# Antibody Fv substitutions against a Paracoccaceae Hpt domain-containing protein

Our target was an Hpt domain-containing protein from Paracoccaceae.

Target sequence: MRMTGGVRMLPGGIAGALQRAGIGPDDGTLDVMAFETILAEFGPDLLSRVAASFRAEAQGALDALDTAVAARDAVAAGQQCHFIKGSALYLALGRLSGLCERLEGEARSGECPGPDAAASLRAEVIHGLDALIALGLLTDR

Starting Fv, numbered sequentially along each chain: VH: EVQLQESGPSLVKPSQTLSLTCSVTGVSIPLKLLNWIRKFPGNKFEYMGYILHPFVIFYNPSLKSRISFTRDTSKNQFYLKLNSVTTEDTATYYCAITPRGIWGAGTTVTVSS VL: DVVMTQSPVSLPVSLGDQASISCRSSQSLVDSFGDNLLHWFLQKPGQSPKLLIYKASIRASGVPDRFSGSGSGTDFTFKISRVEAEDLGVYFCFQTKQDLITFGGGTKLEIK

Modelled complex:
Amino acid sequence: MRMTGGVRMLPGGIAGALQRAGIGPDDGTLDVMAFETILAEFGPDLLSRVAASFRAEAQGALDALDTAVAARDAVAAGQQCHFIKGSALYLALGRLSGLCERLEGEARSGECPGPDAAASLRAEVIHGLDALIALGLLTDR
Amino acid sequence: EVQLQESGPSLVKPSQTLSLTCSVTGVSIPLKLLNWIRKFPGNKFEYMGYILHPFVIFYNPSLKSRISFTRDTSKNQFYLKLNSVTTEDTATYYCAITPRGIWGAGTTVTVSS
Amino acid sequence: DVVMTQSPVSLPVSLGDQASISCRSSQSLVDSFGDNLLHWFLQKPGQSPKLLIYKASIRASGVPDRFSGSGSGTDFTFKISRVEAEDLGVYFCFQTKQDLITFGGGTKLEIK
């Protein structure tokens, strides 16, 4: 089965591709119904470019979050969570976007995310990237 | 029921910045591909690019040094700025949600001294 | 950049004639799903572009069946089986295979 360019060509569909990568199709990493809707609207080539943009920008956003957390700057931390949340929504990364939503909400109320929360967000970004690779939207590098 | 309307100046002097607004009714702009296109005299269309999200933007490489897109989801609007205009930027400017889909009626901008 | 070459530039017809318009691309327009990302629209003076055919051969909603499209890869054809007065205007092809969308030069359909 070709992995380049074709989510619809995945053996066992989206759920099968996720399971082969060790990602539970129901664990929330990917919102499968939302993903099918987004894929139908944008097509696989545009969605792959969105995924590539997310990978390219995510490291900088996570580093800025770590800096804001170290400075106890709730506003800056919230801004990075908001940025990552927006990216995650366009890729149907439901668990990542939910974590970003919670941390952004806490930051908005004056509760700066701690180092443990930033580490959890970083781990969830990596998990989301693994899902996108499993779906053929990113190449493994 | 979905409608797009371009607004902005009809006359801009060379070297100034052209600013246009696309106002959208009937659908929310989040999760939509938001496009700018222009048509020169002589029926030549040029795609200017899209904004999907503040970090997912495409600019036509020929315009990249002079152009920027932004959006305001609370007003359901998206925007074009084109810096350092010349008479060669005289065109009808269109906004569109998808290039295959809904376009505005266009607004004609003349760049002249 | 994908160069779109459209011909003819002007197509004079009598009402009831068949009309045929050619569009060629400098690169294949087939995406990873096997779809041809080549589309056709009509623009009349002072009006918004109106999509007629998408993905080379699919009629847009509300478009009469006298309009058709065919072709694949780099060579595409748009046809009107019986030209009516309301069909007059400028027809354009365009591709969405690349982020940099590019357009044909247009074909003016006009009465002889």
């Amino acid at each position: 089965m070709r992995m380049t360019g074709g989510v619809r060509m995945l053996p066992g569909g989206i759920a099968g591709a996720l399971q082969r990568a060790g990602i539970g199709p129901d664990d929330g990493t990917l919102d499968v119904m939302a993903f099918e809707t987004i894929l139908a609207e944008f097509g696989p080539d545009l969605l792959s470019r969105v995924a590539a943009s997310f990978r390219a920008e995510a490291q900088g956003a996570l580093d800025a979050l770590d800096t804001a957390v170290a400075a106890r700057d709730a506003v800056a931390a919230g801004q990075q969570c908001h940025f990552i949340k927006g990216s995650a929504l366009y890729l149907a990364l439901g668990r990542l976007s939910g974590l970003c939503e919670r941390l952004e909400g806490e930051a908005r109320s004056g509760e700066c995310p701690g180092p443990d929360a930033a580490a959890s967000l970083r781990a969830e970004v990596i998990h989301g990237l693994d899902a996108l690779i499993a779906l053929g939207l990113l190449t493994d590098r | 029921e979905v409608q797009l309307q371009e607004s902005g100046p009809s006359l801009v002097k060379p070297s100034q910045t052209l600013s246009l607004t696309c106002s959208v009714t009937g659908v929310s702009i989040p999760l939509k591909l938001l496009n700018w296109i222009r048509k020169f005299p002589g029926n030549k269309f040029e795609y200017m690019g899209y904004i999907l999200h503040p970090f997912v933007i495409f600019y036509n490489p020929s315009l990249k040094s002079r152009i920027s897109f932004t959006r305001d989801t609370s007003k359901n609007q998206f925007y074009l700025k084109l810096n350092s205009v010349t008479t060669e930027d005289t065109a009808t400017y269109y906004c569109a949600i998808t290039p295959r889909g809904i376009w505005g009626a266009g607004t004609t901008v003349t760049v002249s001294s | 950049d994908v160069v779109m070459t459209q011909s003819p530039v002007s197509l004079p017809v009598s009402l009831g004639d068949q009309a045929s318009i050619s569009c060629r691309s400098s690169q294949s327009l087939v995406d990873s799903f096997g779809d041809n990302l080549l589309h056709w629209f009509l623009q009349k003076p002072g009006q918004s572009p109106k999509l007629l055919i998408y993905k080379a051969s699919i009629r847009a909603s509300g478009v009469p069946d006298r309009f058709s499209g065919s072709g694949s890869g780099t060579d595409f054809t748009f046809k009107i089986s019986r030209v009516e007065a309301e069909d007059l205007g400028v027809y354009f092809c365009f591709q969405t295979k690349q982020d940099l969308i590019t357009f044909g030069g247009g074909t003016k359909l006009e009465i002889k």

The structures were all modeled rather than measured, so please take every effect on binding as a prediction.

## Heavy-chain H53K and P99R

We began with heavy-chain H53K and P99R, a pair predicted to be strongly affinity-enhancing. In CDR-H2, His53 had rested against target Gly86 and Tyr90. Lys53 kept Tyr90 and formed a salt bridge with target Glu57. In CDR-H3, Pro99 had lacked a steady partner, whereas Arg99 hydrogen-bonded with target Glu41 and Phe42 through backbone atoms. Positive charge plausibly suited these acidic surroundings, but the pose also shifted, and we could credit neither substitution alone. This variant became our baseline, the design to beat.

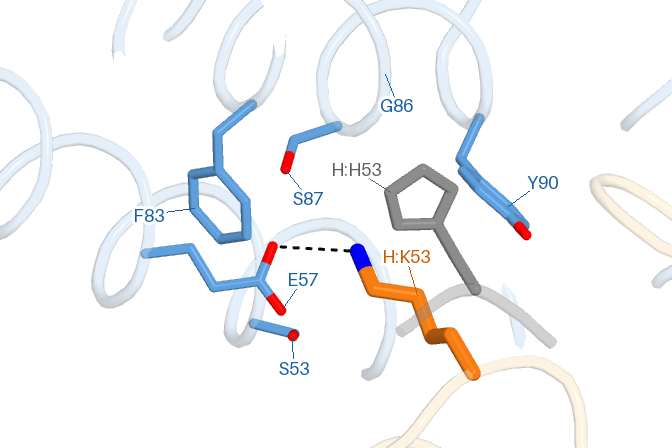
Heavy-chain H53K near target Glu57, Gly86 and Tyr90, with the old side chain gray, the new one orange and target residues blue. These views use one predicted model apiece and draw its polar contacts as dashes; the text counts only contacts that most of the models share.

## Heavy-chain L52E and light-chain S32G

Modeling heavy-chain L52E with light-chain S32G suggested far poorer binding. Heavy-chain Leu52 had nestled among target Phe42, Leu46 and Tyr90, while light-chain Ser32, in CDR-L1, only grazed the target. The variant had no reliable pose to inspect. Burying a carboxylate in that hydrophobic patch seemed the likelier problem, and we kept the baseline.

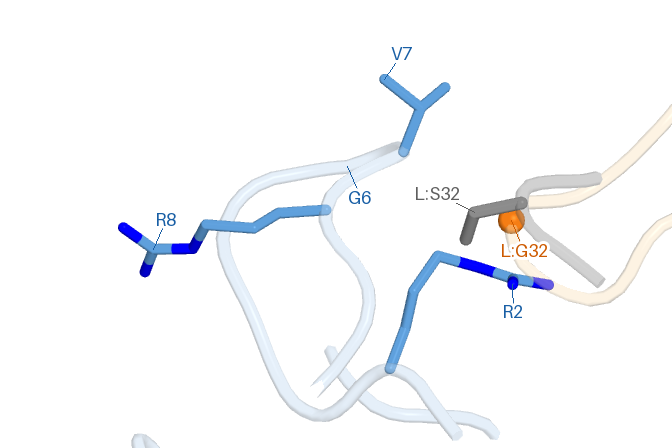
Light-chain S32G, laid onto the earlier design's pose, near target Arg2, Gly6 and Arg8.

## Heavy-chain L31A and Y50W

Heavy-chain L31A and Y50W, placed in the baseline, shifted predicted binding very unfavorably. Leu31, in CDR-H1, had leaned on target Leu89 and Tyr90, hydrogen-bonding to the latter through its backbone. Tyr50, in CDR-H2, had touched target Leu46 and hydrogen-bonded to Arg49. Alanine offered less surface and tryptophan more bulk without a hydroxyl, but with no trustworthy pose we could not assign blame. Neither was kept.

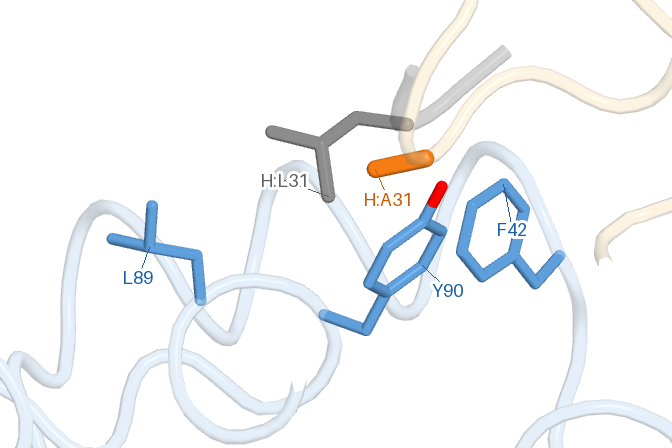
Heavy-chain L31A, laid onto the earlier design's pose, near target Phe42, Leu89 and Tyr90.

## Heavy-chain L52I and V56F

If heavy-chain L52I and V56F were made, the prediction ran, binding would probably improve. Ile52 kept leucine's partners, target Phe42, Leu46 and Tyr90, and made a backbone hydrogen bond to Tyr90. Val56 had reached only target Val50, but Phe56 spread along the helix over Leu46, Arg49, Val50 and Ser53. Light-chain Ser32 also gained a hydrogen bond to target Asp45.

Notice what was given up: heavy-chain Tyr50 lost its contacts, and Lys53 its salt bridge. Broader hydrophobic coverage may have outweighed those losses. We carried both substitutions forward.

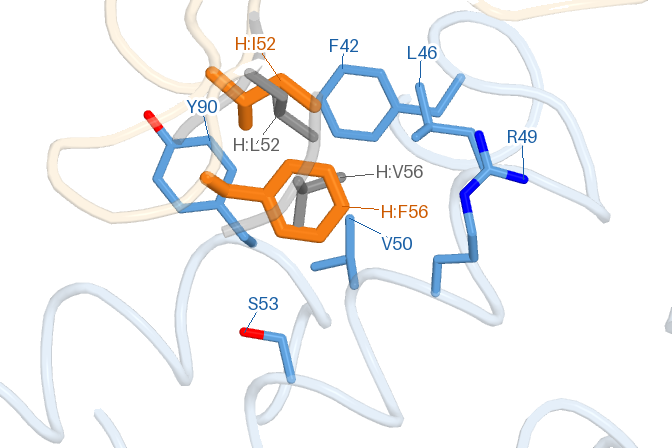
Heavy-chain L52I and V56F beside target Phe42, Leu46, Arg49, Val50 and Tyr90.

## Heavy-chain L31G and light-chain F33Y

Next came heavy-chain L31G with light-chain F33Y, predicted to be roughly affinity-neutral. Heavy-chain Gly31 retained the backbone bond to target Tyr90 but lost leucine's packing. Light-chain Phe33 had lain against target Gly6, Arg8, Leu39 and Pro44. Tyrosine held the last two, reached Leu10 and hydrogen-bonded to the backbone of Leu135. Gains and losses may have canceled, and the baseline stood.

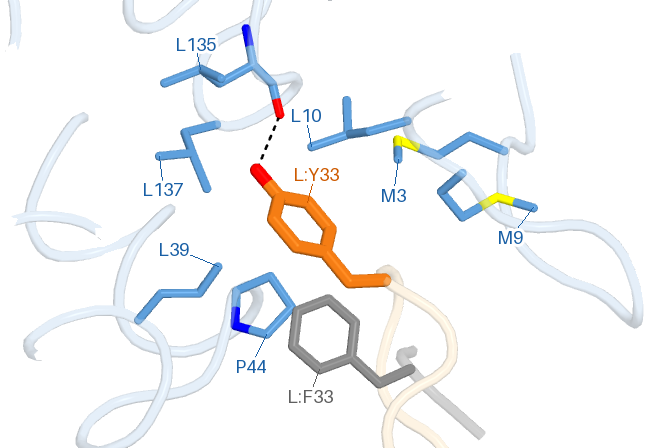
Light-chain F33Y among target Leu10, Leu39, Pro44 and Leu135.

## Light-chain F33Y

Modeling light-chain F33Y alone suggested essentially unchanged binding. This time the ring kept target Gly6 and Pro44, exchanged Leu39 for Thr4 and Gly5, and the residue hydrogen-bonded with Gly6 and Arg8. The same tyrosine had thus found different partners in different models, which hinted at a loosely defined site where a hydroxyl added little. We stayed with phenylalanine.

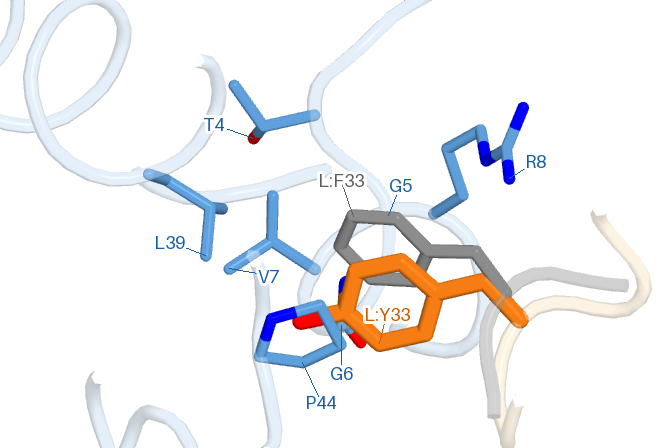
Light-chain F33Y near target Thr4, Gly5, Gly6, Arg8 and Pro44.

## Heavy-chain I52F and T98I

Putting heavy-chain I52F and T98I into the baseline moved predicted binding sharply for the worse. Phe52 touched only target Tyr90, giving up isoleucine's backbone bond and its hold on Phe42 and Leu46. In CDR-H3, Thr98 had rested on target Glu41, while Ile98 found no lasting contact. Heavy-chain Leu31 also lost its bond to Tyr90, although Arg100 gained a salt bridge with Glu41. The rigid ring perhaps fitted poorly where a branched aliphatic side chain had sat. We dropped both.

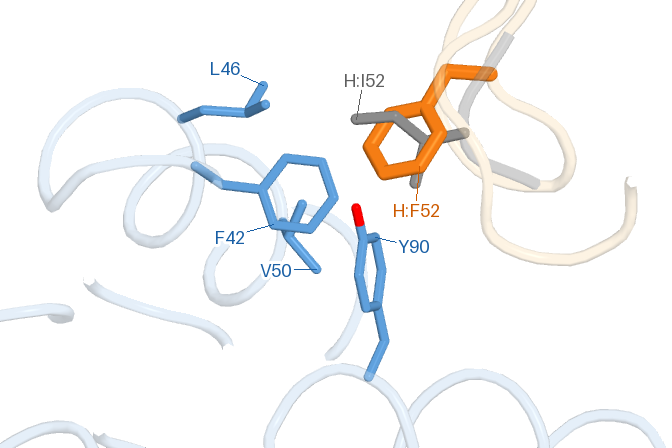
Heavy-chain I52F beside target Phe42, Leu46 and Tyr90.

## Light-chain F33W and D35K

With light-chain F33W and D35K, binding would probably be about the same, according to the model. Trp33 preserved phenylalanine's packing against target Leu39 and Pro44 and hydrogen-bonded to the backbone of Arg8. Light-chain position 35 had no steady partner as either aspartate or lysine, which may be why a charge reversal was tolerated. The baseline did not change.

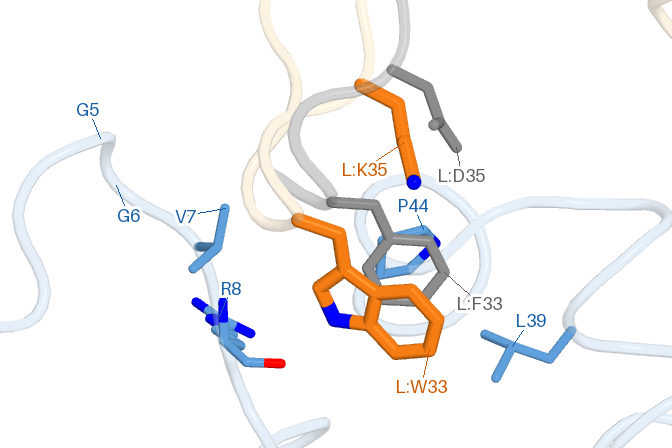
Light-chain F33W and D35K with target Arg8, Leu39 and Pro44.

## Light-chain D35Q and D99R

Light-chain D35Q with D99R was classed as affinity-reducing in the prediction. Gln35 merely brushed target Gly5 and Arg8, where aspartate had made no steady contact. In CDR-L3, however, Asp99 had formed a salt bridge with target Arg49, and Arg99 now put a positive charge against that same arginine. Trading attraction for repulsion was the natural reading, and we kept neither.

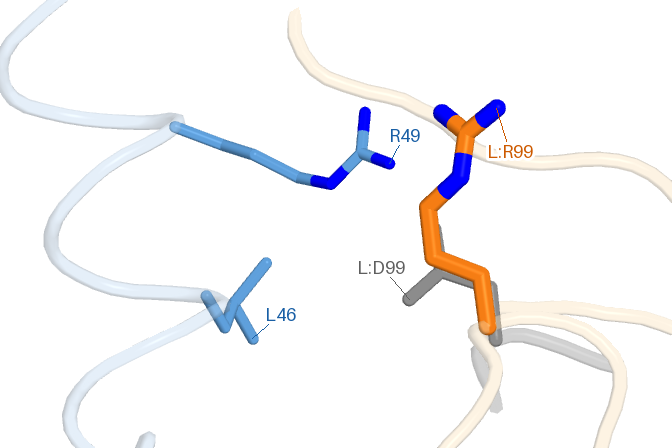
Light-chain D99R next to target Leu46 and Arg49.

## Light-chain D31Y

Modeling light-chain D31Y suggested much weaker binding. Asp31, in CDR-L1, had hardly reached target Pro44 and Asp45, whereas tyrosine packed against both and hydrogen-bonded to Asp45. But look at its neighbors: light-chain Ser32 lost its own bond to Asp45, and Phe33 came away from target Leu39 and Pro44. The bulky ring appeared to win contacts at the expense of the rest of its loop, so aspartate stayed.

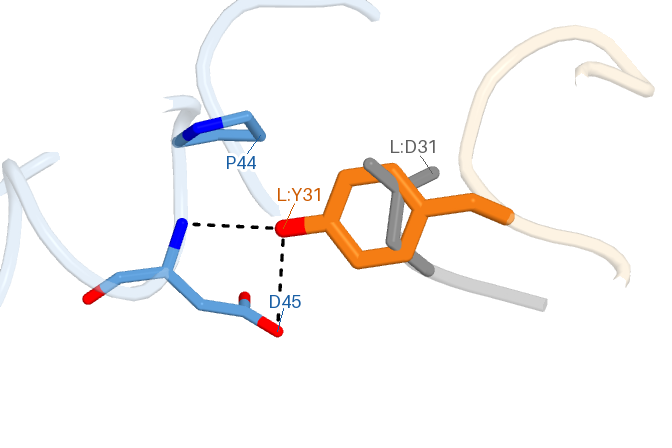
Light-chain D31Y beside target Pro44 and Asp45.

## Heavy-chain L31R and light-chain D99E

Heavy-chain L31R and light-chain D99E, added to the baseline, shifted predicted binding heavily in the unfavorable direction. Heavy-chain Arg31 kept leucine's contacts with target Leu89 and Tyr90 and added Ile38. Light-chain Glu99 preserved the salt bridge to target Arg49. These contacts did not explain the result, though a charge in leucine's hydrophobic surroundings might have been costly. We set the pair aside.

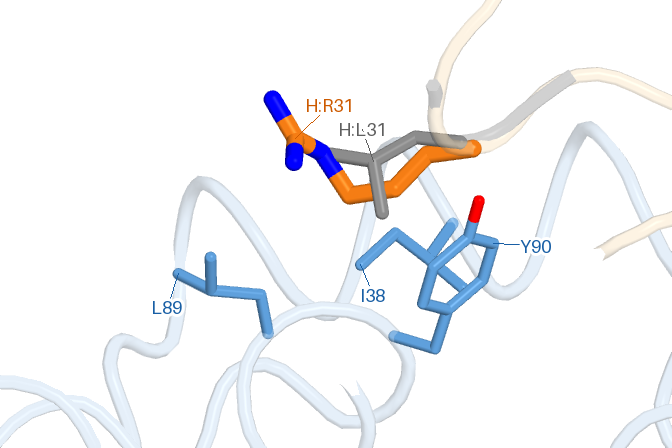
Heavy-chain L31R among target Ile38, Leu89 and Tyr90.

## Heavy-chain R100L

If heavy-chain R100L were made, binding was expected to improve. Arg100, in CDR-H3, had only skimmed target Ala40, and leucine made no steady contact at all. Elsewhere, heavy-chain Lys32 settled against target Glu41 as Thr98 left it, and light-chain Phe33 picked up target Gly5. The benefit was presumably indirect, perhaps from removing an unpaired charge or resettling the loop, but the contacts could not tell us. This variant became the baseline.

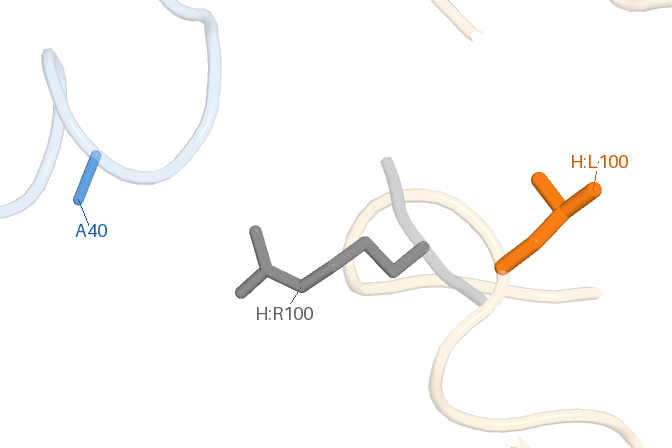
Heavy-chain R100L near target Ala40.

## Heavy-chain L31G and L33E

The heavy-chain pair L31G and L33E was predicted to be strongly affinity-reducing. Leu33, in CDR-H1, had packed against target Phe42 and Leu46, with a backbone hydrogen bond to Glu41. No dependable pose emerged for the variant. Since L31G had appeared in a neutral variant earlier, suspicion fell on the glutamate, a negative charge aimed at a hydrophobic patch beside an acidic residue. Both leucines stayed.

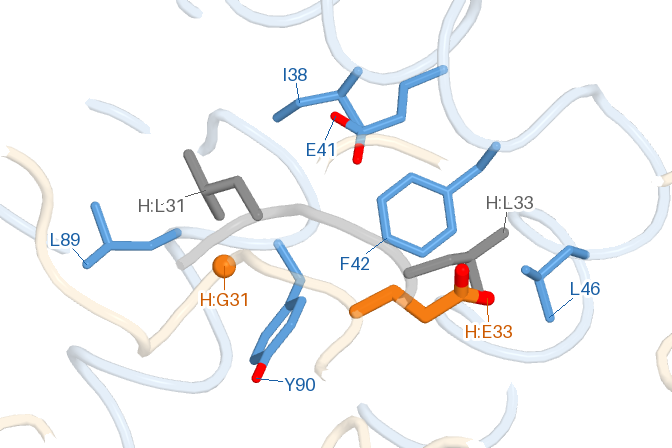
Heavy-chain L31G and L33E with target Glu41, Phe42, Leu46, Leu89 and Tyr90.

## Heavy-chain L31F and F56V

Modeling heavy-chain L31F with F56V pointed to poorer binding. Phe31 reproduced leucine's contacts with target Leu89 and Tyr90. Val56, though, retreated to target Val50 alone, and heavy-chain Ile52 lost its backbone bond to Tyr90. That fitted the idea that the ring at heavy-chain position 56 mattered, although it was never changed by itself. We retained the baseline.

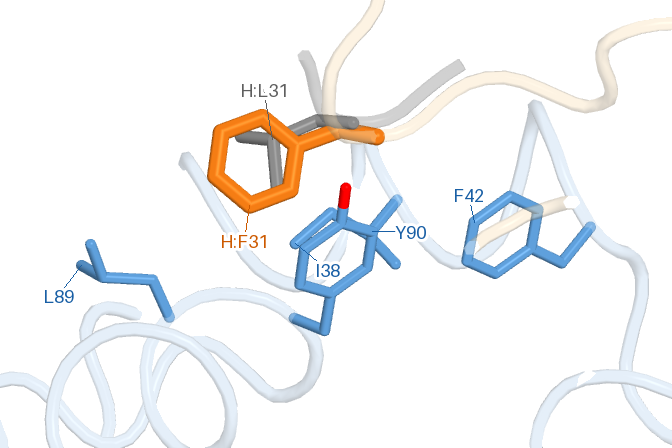
Heavy-chain L31F near target Phe42, Leu89 and Tyr90.

## Heavy-chain L31G and K32R

Heavy-chain L31G and K32R, introduced into the baseline, shifted predicted binding unfavorably. Gly31 again kept only the backbone bond to target Tyr90. Arg32 turned lysine's packing against target Glu41 into a salt bridge, and heavy-chain Lys53 regained its bridge to target Glu57. Those ion pairs apparently did not repay the lost leucine packing, and neither substitution went forward.

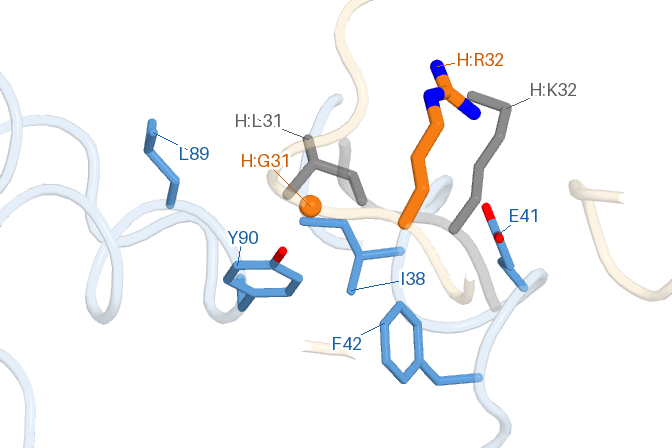
Heavy-chain L31G and K32R with target Glu41, Leu89 and Tyr90.

## Heavy-chain P30K and K32R

With heavy-chain P30K and K32R, the model indicated, binding would probably be compromised. Position 30, in CDR-H1, only grazed target Tyr90 as either proline or lysine, and Arg32 simply lay against target Glu41, as Lys32 had. Heavy-chain Arg99 even gained hydrogen bonds to the target backbone. The contacts offered no clear explanation, though losing proline might have loosened the loop. The baseline held.

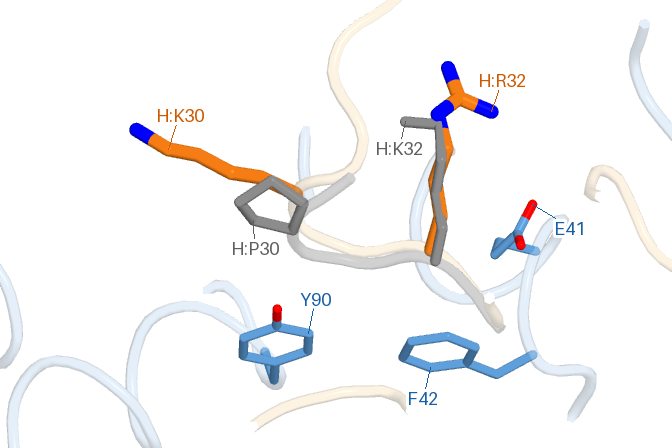
Heavy-chain K32R and P30K near target Glu41, Phe42 and Tyr90.

## Heavy-chain L31G

Heavy-chain L31G on its own was predicted to be affinity-reducing. Glycine lost both the packing on target Leu89 and Tyr90 and the backbone bond, leaving only glancing contacts. Leucine therefore seemed to contribute here, through packing or by steadying the loop. The neutral result alongside light-chain F33Y, on an earlier baseline, suggested that this cost depended on context. We kept leucine.

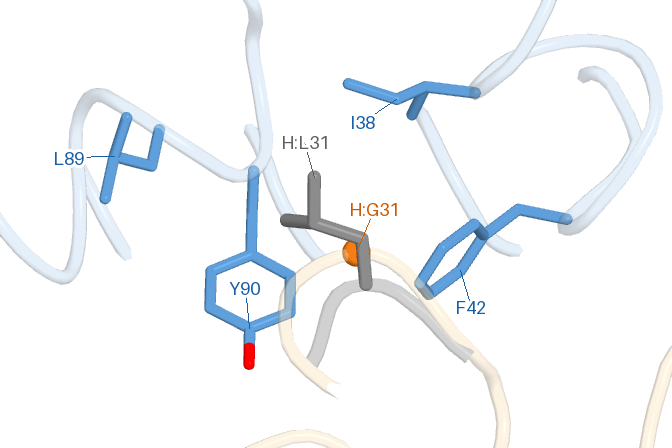
Heavy-chain L31G near target Phe42, Leu89 and Tyr90.

## The resulting design and what the target favored

Our best design carried heavy-chain L52I, H53K, V56F, P99R and R100L, with the light chain unchanged. It was predicted to bind far better than the start, with moderate confidence in its modeled interface.

Final Fv: VH: EVQLQESGPSLVKPSQTLSLTCSVTGVSIPLKLLNWIRKFPGNKFEYMGYIIKPFFIFYNPSLKSRISFTRDTSKNQFYLKLNSVTTEDTATYYCAITRLGIWGAGTTVTVSS VL: DVVMTQSPVSLPVSLGDQASISCRSSQSLVDSFGDNLLHWFLQKPGQSPKLLIYKASIRASGVPDRFSGSGSGTDFTFKISRVEAEDLGVYFCFQTKQDLITFGGGTKLEIK

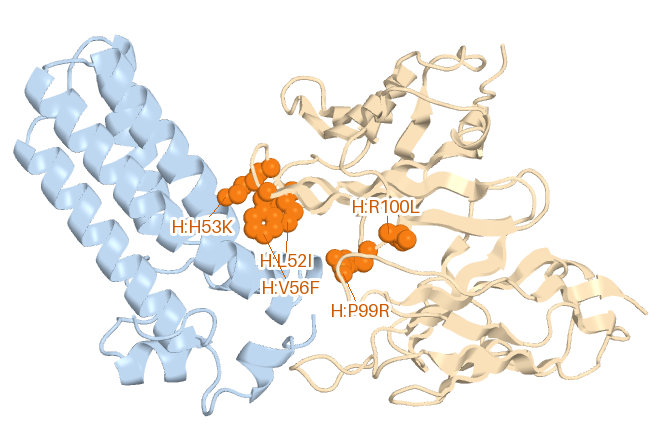
The whole final complex, with the target pale blue, the binder pale orange and side chains that differ from the start as orange spheres.

So what should you take away? The predictions favored aliphatic side chains over target Phe42, Leu46, Leu89 and Tyr90: leucine at heavy-chain positions 31 and 33, and isoleucine at 52. Target Tyr90 also hydrogen-bonded to the backbones of heavy-chain Leu31 and Ile52 and to framework Arg71. Beside this patch, heavy-chain Phe56 covered the helix from target Leu46 to Ser53.

At the edges, the predictions favored light-chain Asp99 opposite target Arg49, light-chain Ser32 within reach of target Asp45, and an aromatic ring at light-chain position 33 against target Pro44, with little preference among rings. Heavy-chain Lys53 and Arg99 helped as a pair, although the salt bridge to target Glu57 came and went without tracking the outcome. Leucine was preferred to arginine at heavy-chain position 100.

Bearing in mind that most substitutions came in pairs, the predictions argued against charge in the hydrophobic patch, a ring at heavy-chain position 52, shrinking heavy-chain positions 31 or 56, a positive charge facing target Arg49, and bulk at light-chain position 31. Above all, they favored keeping the hydrophobic packing intact over collecting new polar contacts.